A binder for this site on the Saccharomyces cerevisiae transcription factor IWS1 has to cover a strip of aromatic and aliphatic side chains while satisfying the charged and polar groups along its edges. Burying the strip without stranding those groups calls for a match in both shape and chemistry.

Target: DPFTDDLEQYLDEKILRLKDEMNIAAQLDIDTLNKRIETGDTSLIAMQKVKLLPKVVSVLSKANLADTILDNNLLQSVRIWLEPLPDGSLPSFEIQKSLFAALNDLPVKTEHLKESGLGRVVIFYTKSKRVEAQLARLAEKLIAEWTRPIIG

Starting binder, a 71-residue minibinder: MELEEILKNFSKEELIKVAEYLAEISEDGAVLLHIVQSHLRNGIKVNYEKFVKYLADIAEDNKEEVLEYIK

The predicted pose of the binder on its target:
């Protein structure tokens, strides 16, 4: 079906561009944090992930994109956004909350968790003392959902 | 109300008009319209079920404006 093929190619390219944007935003925020630490310049604020977040949430919320999102391993970039920063600090509360909410609606399978490395990071959020209780419970809900057998 | 459910009941001509509207305000809309028009021009079958789904997804970012347009 040539129509479906053309549309799927466009959607793949869109998701891959977003993946690149997410990875770039994460690296830029790390660079800003490192520069702030090195120079003591408190005007340096890591805001690139926060600026991109609405676009990420919008894409993750679209059910028609779920297969494209999962097949192109966009969850790898979600994992990167959730990882603790080099200084041990966590991403902002808004990043954590928005991404956990978006993940709850995706039909994530074991193969997607293995390919992205996302499962291990979400498990970290269920165990770390630095994680606010509300967010730890969202992470626990995700892990429970992802490990629940499909039975009655 | 879901835009997909509303658009499912539209004629092919009405769907193209919605795509034309979205193409003016969205890059995704312009690409979708281009694909549909290219297929129609070349006599290639358009998958209208998929067209409706992606049209609704693109429209969601401007839902109130689109709902007003299609009234």
């Amino acid at each position: 079906d040539p129509f479906t093929d053309d549309l799927e190619q466009y959607l793949d390219e869109k998701i891959l561009r977003l993946k690149d944007e997410m990875n770039i935003a994460a690296q830029l925020d790390i660079d800003t944090l490192n520069k702030r630490i090195e120079t003591g310049d408190t005007s340096l604020i890591a805001m690139q992930k926060v600026k991109l977040l609405p676009k990420v949430v919008s894409v993750l919320s679209k059910a028609n994109l779920a297969d494209t999102i999962l097949d192109n391993n966009l969850l790898q970039s979600v994992r990167i956004w959730l990882e603790p920063l080099p200084d041990g600090s966590l991403p902002s509360f808004e990043i954590q909350k928005s991404l956990f909410a978006a993940l709850n609606d995706l039909p994530v399978k074991t193969e997607h968790l293995k390919e992205s490395g996302l499962g291990r990071v979400v498990i970290f959020y269920t165990k770390s003392k630095r994680v606010e209780a509300q967010l730890a419970r969202l992470a626990e809900k995700l892990i429970a959902e992802w490990t629940r057998p499909i039975i009655g | 109300m879901e835009l997909e459910e509303i658009l499912k009941n539209f004629s092919k001509e009405e769907l193209i008009k919605v795509a034309e509207y979205l193409a003016e305000i969205s890059e995704d809309g312009a690409v979708l319209l281009h694909i549909v028009q290219s297929h129609l021009r070349n006599g290639i079958k358009v998958n209208y079920e998929k067209f409706v789904k992606y049209l609704a997804d693109i429209a969601e970012d401007n839902k109130e404006e689109v709902l007003e347009y299609i009234k």

Every structure and every effect on binding here is a computational prediction, not a measurement.

The strip consists of target Phe3, Leu7, Tyr10 and Leu11, bordered by Asp1, Asp6, Lys14, Lys62 and Asn64. The binder meets it with its third and fourth helices and the loop between them. Each step mutates the binder and is compared with the baseline, the best design up to that point.

## Step 1: Positions 36 and 46

With Val36Leu + Val46Glu, the binder likely ranks below the baseline. Both valines, one in the third helix and one in the loop, pack against target Phe3, and the variant has no reliable pose. A carboxylate beside that ring is a plausible cost, though the larger leucine may contribute.

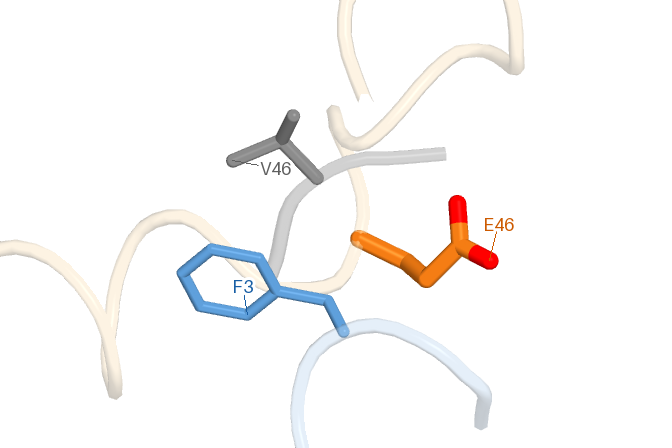
Val46Glu near target Phe3, overlaid on the baseline pose, with the old side chain gray, the new one orange and target residues blue. These views use one predicted model apiece and draw its polar contacts as dashes; the text goes by what most predictions agree on, which may be fewer bonds.

## Step 2: Positions 31, 39 and 57

The computed verdict on Val31Ala + His39Tyr + Asp57Phe is inconsequential. Ala31 still touches target Tyr10. Tyr39 keeps histidine's hydrogen bond to target Asp6 and adds bonds to the backbone of Pro2 and Phe3. Phe57 trades hydrogen bonds with target Lys62 and Asn64 for packing on Asn64 and Leu65, while binder Ile44 leaves target Pro2. Gains and losses may cancel, and the baseline stays.

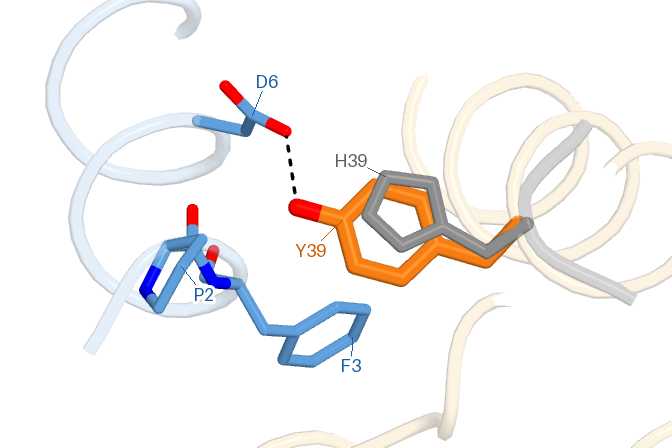
His39Tyr with target Pro2, Phe3 and Asp6, the old binder overlaid on the new pose.

## Step 3: Positions 28 and 57

All told, Asp28Tyr + Asp57Tyr is predicted to bind more weakly. In the baseline, Asp28 hydrogen-bonds to target Tyr10 and forms a salt bridge with Lys14. No dependable pose emerges, perhaps because neutral rings replace two carboxylates that sit near target lysines.

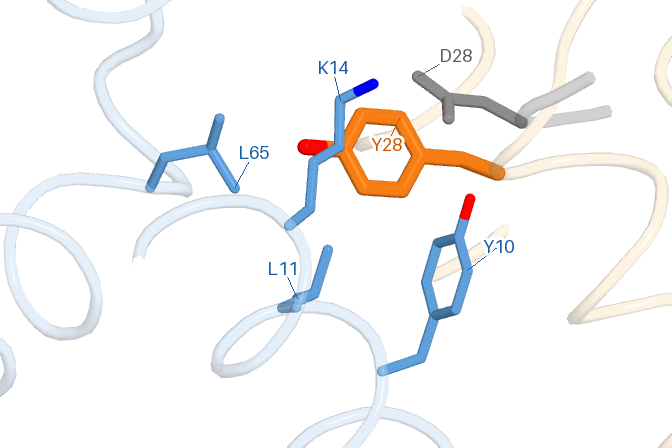
Asp28Tyr with target Tyr10, Leu11, Lys14 and Leu65.

## Step 4: Positions 28, 45 and 51

With Asp28Glu + Lys45Leu + Phe51Leu, the binder probably falls below the baseline. Its placement becomes uncertain. Glutamate keeps the charge but extends it by one carbon, and leucine removes a fourth-helix ring that packs on target Phe3. Either could matter more than the change at Lys45, which only grazes that residue.

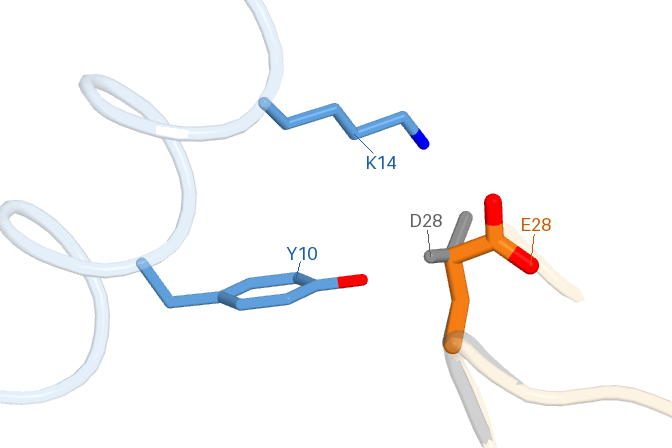
Asp28Glu near target Tyr10 and Lys14, overlaid on the baseline pose.

## Step 5: Positions 28, 46 and 47

Asp28Trp + Val46Met + Asn47Trp is computed to be detrimental. The model cannot settle on a pose. Besides removing the salt bridge at position 28, the mutations enlarge two loop residues beside target Phe3 and take away the amide that hydrogen-bonds to target Asp1 and Thr4.

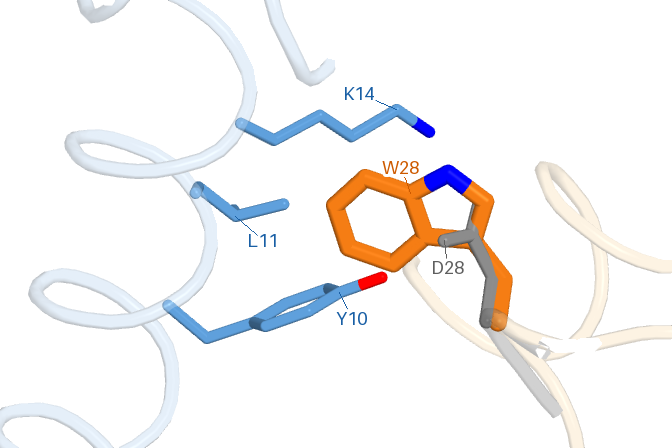
Asp28Trp near target Tyr10, Leu11 and Lys14, overlaid on the baseline pose.

## Step 6: Positions 39, 50 and 61

Overall, His39Gln + Lys50Gln + Asp61Ser is expected to weaken binding. Glutamine lacks the ring that His39 lays against target Pro2 and Phe3, and serine cannot replace the salt bridge from Asp61 to target Lys62. Lys50 makes only glancing contact. Without a trustworthy pose, these costs cannot be separated.

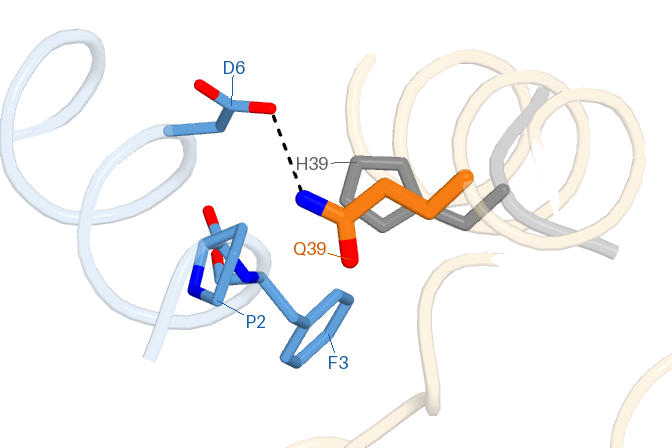
His39Gln with target Pro2, Phe3 and Asp6.

## Step 7: Positions 31, 36 and 39

With Val31Leu + Val36Met + His39Arg, the binder likely ranks beneath the baseline. All three third-helix side chains grow where they already touch the target, at Tyr10 or Phe3. Arginine could in principle pair with target Asp6, but no clear arrangement appears, possibly because of crowding.

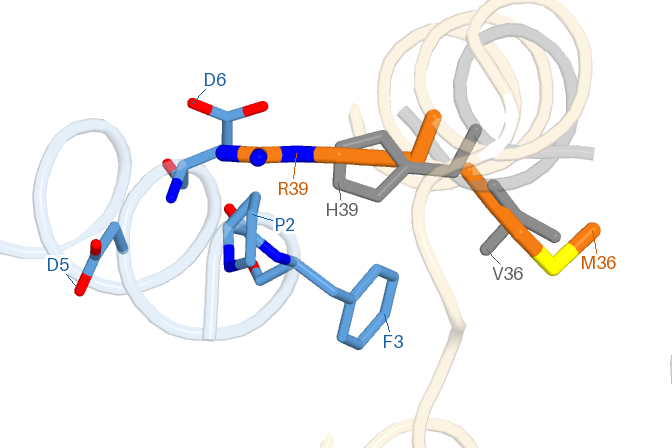
His39Arg and Val36Met near target Pro2, Phe3, Asp5 and Asp6, overlaid on the baseline pose.

## Step 8: Positions 35 and 46

The predicted effect of Ile35Arg + Val46Leu is detrimental. Ile35 packs on target Phe3 and Asp6, and the variant's docking is unresolved. The nearby negative charge may not repay the cost of putting arginine into a packed position, although Leu46 also reshapes the contact with Phe3.

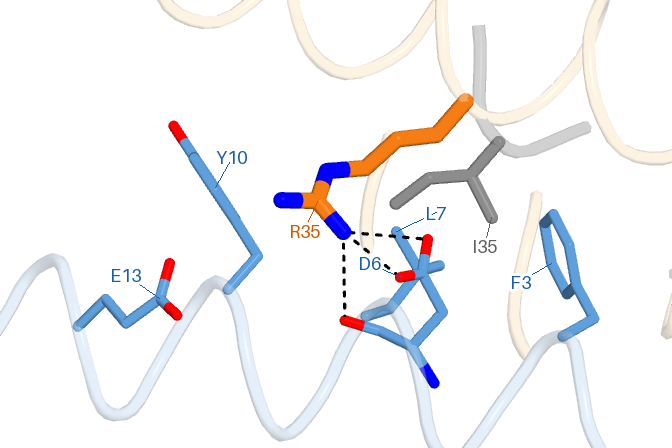
Ile35Arg with target Phe3, Asp6, Leu7, Tyr10 and Glu13.

## Step 9: Positions 12, 31 and 54

All told, Lys12Leu + Val31Ala + Tyr54Phe is predicted to bind far more strongly, and becomes the baseline. In the fourth helix, Tyr54 packs on target Leu7, Leu11 and Asn64, whereas Phe54 packs on Leu7, Tyr10 and Leu11. Binder Ile35 now reaches target Leu7 and binder Glu27 pairs with target Arg17, while binder Asp57 loses its backbone hydrogen bond with target Lys62.

Removing a hydroxyl may suit this nonpolar patch, and the smaller Ala31, still against target Tyr10, may let the helices settle closer. Leu12 has no persistent target contact. No mutation can be credited alone.

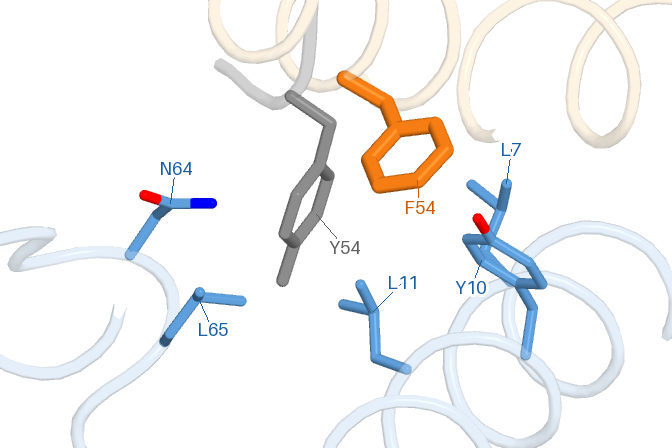
Tyr54Phe with target Leu7, Tyr10, Leu11, Asn64 and Leu65.

## Step 10: Positions 28 and 53

With Asp28Gly + Lys53Trp, the binder likely ranks far below the new baseline. Lys53 has no lasting contact here, so suspicion for the ill-defined pose falls on glycine, which removes the side chain that engages target Tyr10 and Lys14 and may loosen the helix.

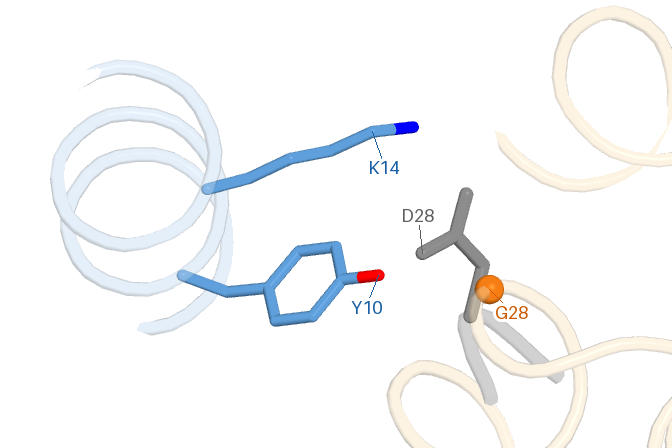
Asp28Gly with target Tyr10 and Lys14.

## Step 11: Positions 39 and 44

His39Tyr + Ile44Leu is computed to be beneficial, and both mutations carry forward. As in step 2, tyrosine keeps the hydrogen bond to target Asp6 and adds bonds to the backbone of Pro2 and Phe3, and here it packs on all three. This may outweigh the contacts lost between binder position 44 and target Pro2, binder Ile35 and target Leu7, and the hydrogen bond from binder Asp57 to target Asn64.

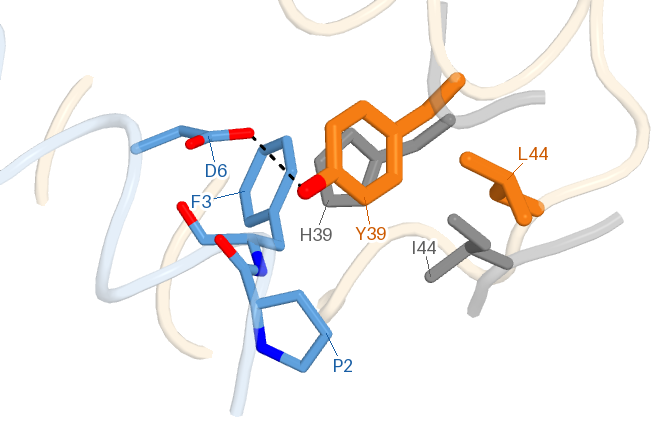
His39Tyr and Ile44Leu with target Pro2, Phe3 and Asp6.

## Step 12: Positions 32, 47 and 54

Taken together, Leu32Tyr + Asn47Gln + Phe54Met is expected to bind much more weakly. No convincing pose remains. Flexible methionine replaces the ring on target Leu7, Tyr10 and Leu11, tyrosine adds bulk near Leu7, and glutamine lengthens the amide that bonds to target Asp1. Any of these could disturb the fit.

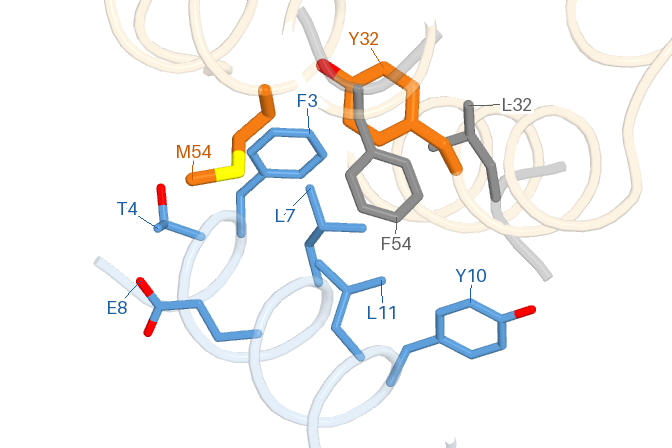
Phe54Met and Leu32Tyr with target Phe3, Thr4, Leu7, Glu8, Tyr10 and Leu11.

## Step 13: Positions 27 and 28

With Glu27Gln + Asp28Glu, the binder probably drops far below the baseline. Glu27 only brushes target Tyr10 in this baseline. As in step 4, a longer acid at position 28 accompanies an uncertain pose, suggesting that reach matters as well as charge, though neutralizing Glu27 may also hurt.

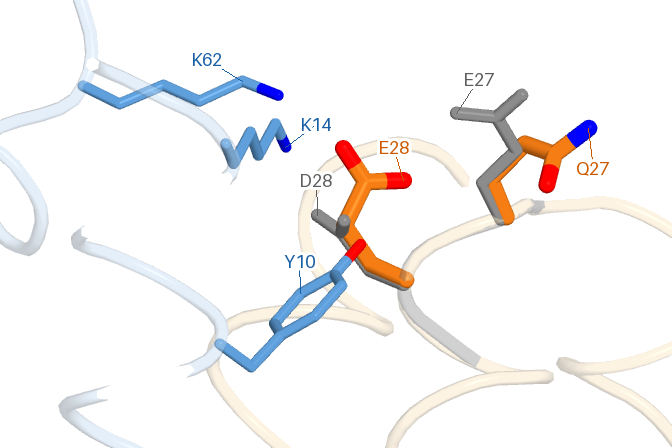
Asp28Glu and Glu27Gln near target Tyr10, Lys14 and Lys62, overlaid on the baseline pose.

## Step 14: Positions 32, 36 and 47

The computed verdict on Leu32Ala + Val36Met + Asn47Gln is strongly detrimental. The binder finds no consistent placement. Met36 and Gln47 both lengthen side chains already touching target Phe3, and alanine may leave a cavity where Leu32 skims target Leu7.

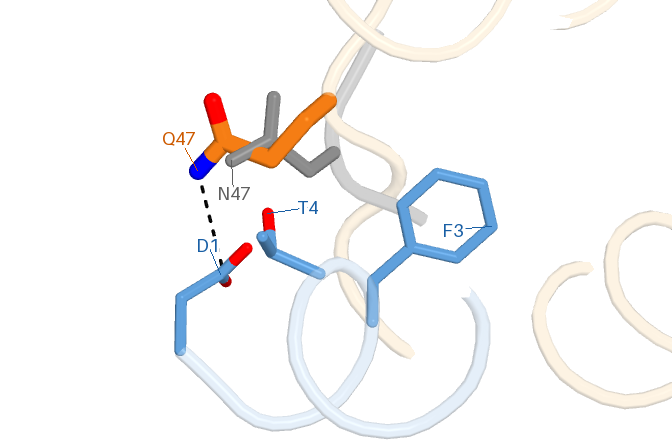
Asn47Gln with target Asp1, Phe3 and Thr4.

## Step 15: Positions 28, 39 and 51

All told, Asp28Phe + Tyr39Ile + Phe51Leu is predicted to bind far more weakly. The mutations remove the polar side chains facing target Lys14 and Asp6, along with two rings against Phe3. Added hydrophobicity seems a poor substitute, and the pose is indeterminate.

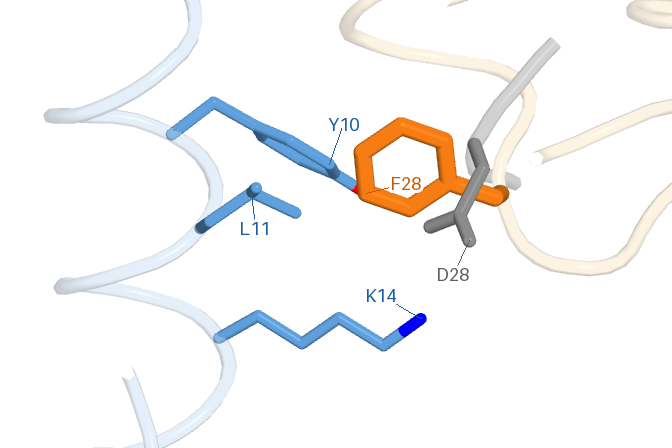
Asp28Phe near target Tyr10, Leu11 and Lys14, overlaid on the baseline pose.

## Step 16: Positions 39, 46 and 50

With Tyr39Val + Val46Tyr + Lys50Trp, the binder likely ranks well below the baseline. Valine cannot supply tyrosine's hydrogen bonds, and two large rings replace residues that already pack on target Phe3. Lost bonds and crowding could both explain why no firm pose appears.

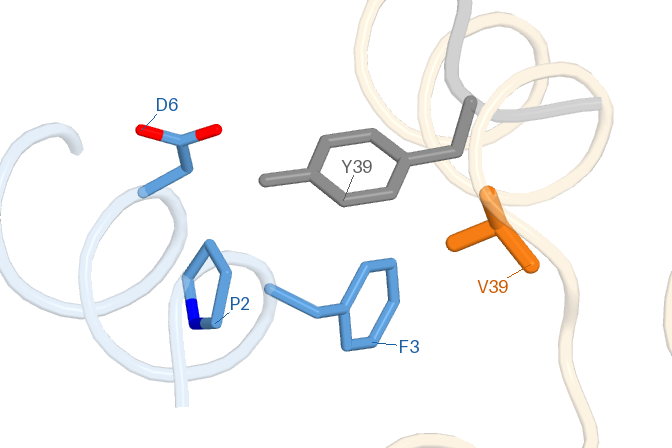
Tyr39Val near target Pro2, Phe3 and Asp6, overlaid on the baseline pose.

## Step 17: Positions 46 and 50

Val46Ala + Lys50Leu is predicted to be highly detrimental. The model again offers no secure placement. Alanine would cover less of target Phe3, and branched leucine may fit poorly where lysine's slender chain lies along target Phe3 and Thr4.

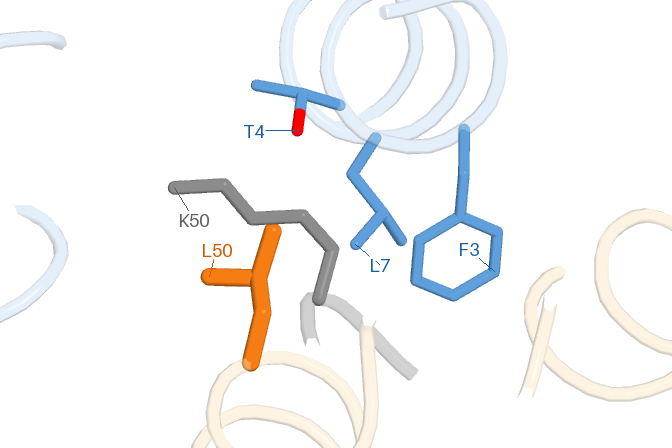
Lys50Leu with target Phe3, Thr4 and Leu7.

## Step 18: Positions 36 and 61

On balance, Val36Ile + Asp61Tyr is expected to bind more weakly. Ile36 still packs on target Phe3. Tyr61 gives up the salt bridge with target Lys62, instead packing on it and hydrogen-bonding to Asn64 and the Ala63 backbone, while binder Phe54 leaves target Tyr10. The new contacts apparently do not make up for the lost charge pair or the altered packing.

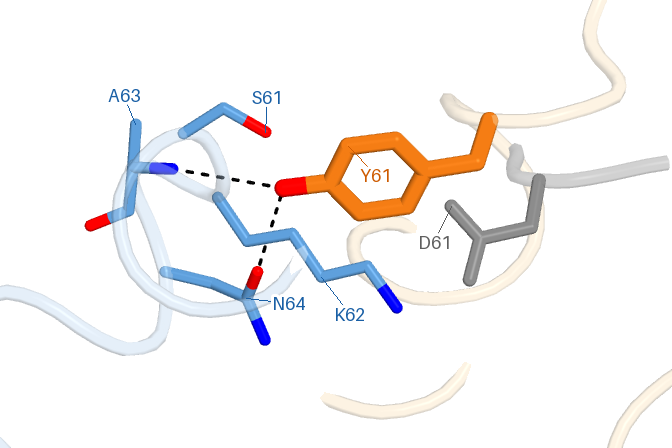
Asp61Tyr with target Ser61, Lys62, Ala63 and Asn64.

## Step 19: Positions 7, 45 and 46

With Leu7Phe + Lys45Pro + Val46Ile, the binder likely ranks above the baseline, and all three are kept. Ile46 retains valine's branching and its contact with target Phe3, adding one carbon. Pro45 still only grazes that ring but may stiffen the loop, and binder Phe7 makes no sustained target contact. Binder Ile35 regains target Leu7 while binder Phe54 loses target Tyr10, so the contacts alone do not explain the gain.

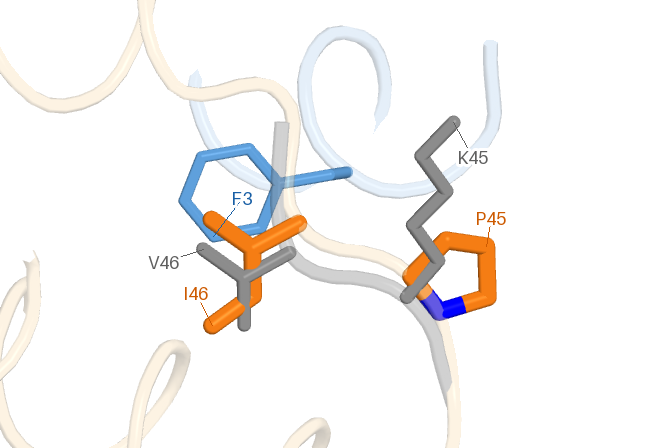
Val46Ile and Lys45Pro with target Phe3.

## The resulting design

The step 19 design is the best overall, with a confidently modelled interface and a predicted ranking far above the start. It carries Leu7Phe + Lys12Leu + Val31Ala + His39Tyr + Ile44Leu + Lys45Pro + Val46Ile + Tyr54Phe.

Final binder: MELEEIFKNFSLEELIKVAEYLAEISEDGAALLHIVQSYLRNGLPINYEKFVKFLADIAEDNKEEVLEYIK

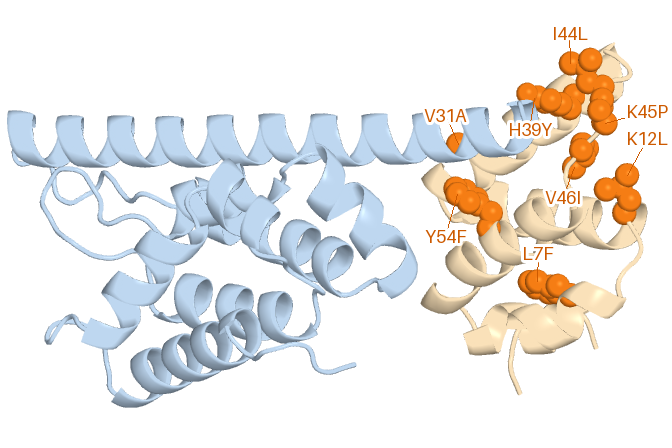
The final complex, with the target pale blue, the binder pale orange and side chains that differ from the start shown as orange spheres.

## What the site asks of a binder

The predictions favor a close-fitting enclosure for target Phe3, built from binder Ile35, Val36, Ile46, Phe51 and the chain of Lys50. Along the rest of the strip, they favor phenylalanine at binder position 54 against target Leu7 and Leu11, with a small residue at position 31 against target Tyr10.

At the edges, they favor polar groups of the appropriate length: binder Asp28 for target Tyr10 and Lys14, Tyr39 for target Asp6 and the nearby backbone, Asn47 for target Asp1, and Asp61 for target Lys62.

Because mutations always come in groups, the cautions are inferences. The predictions argue against replacing Asp28, even with glutamate, against introducing charge or much extra bulk around target Phe3, and against exchanging the binder's interface rings or salt bridges simply for a different hydrophobic surface.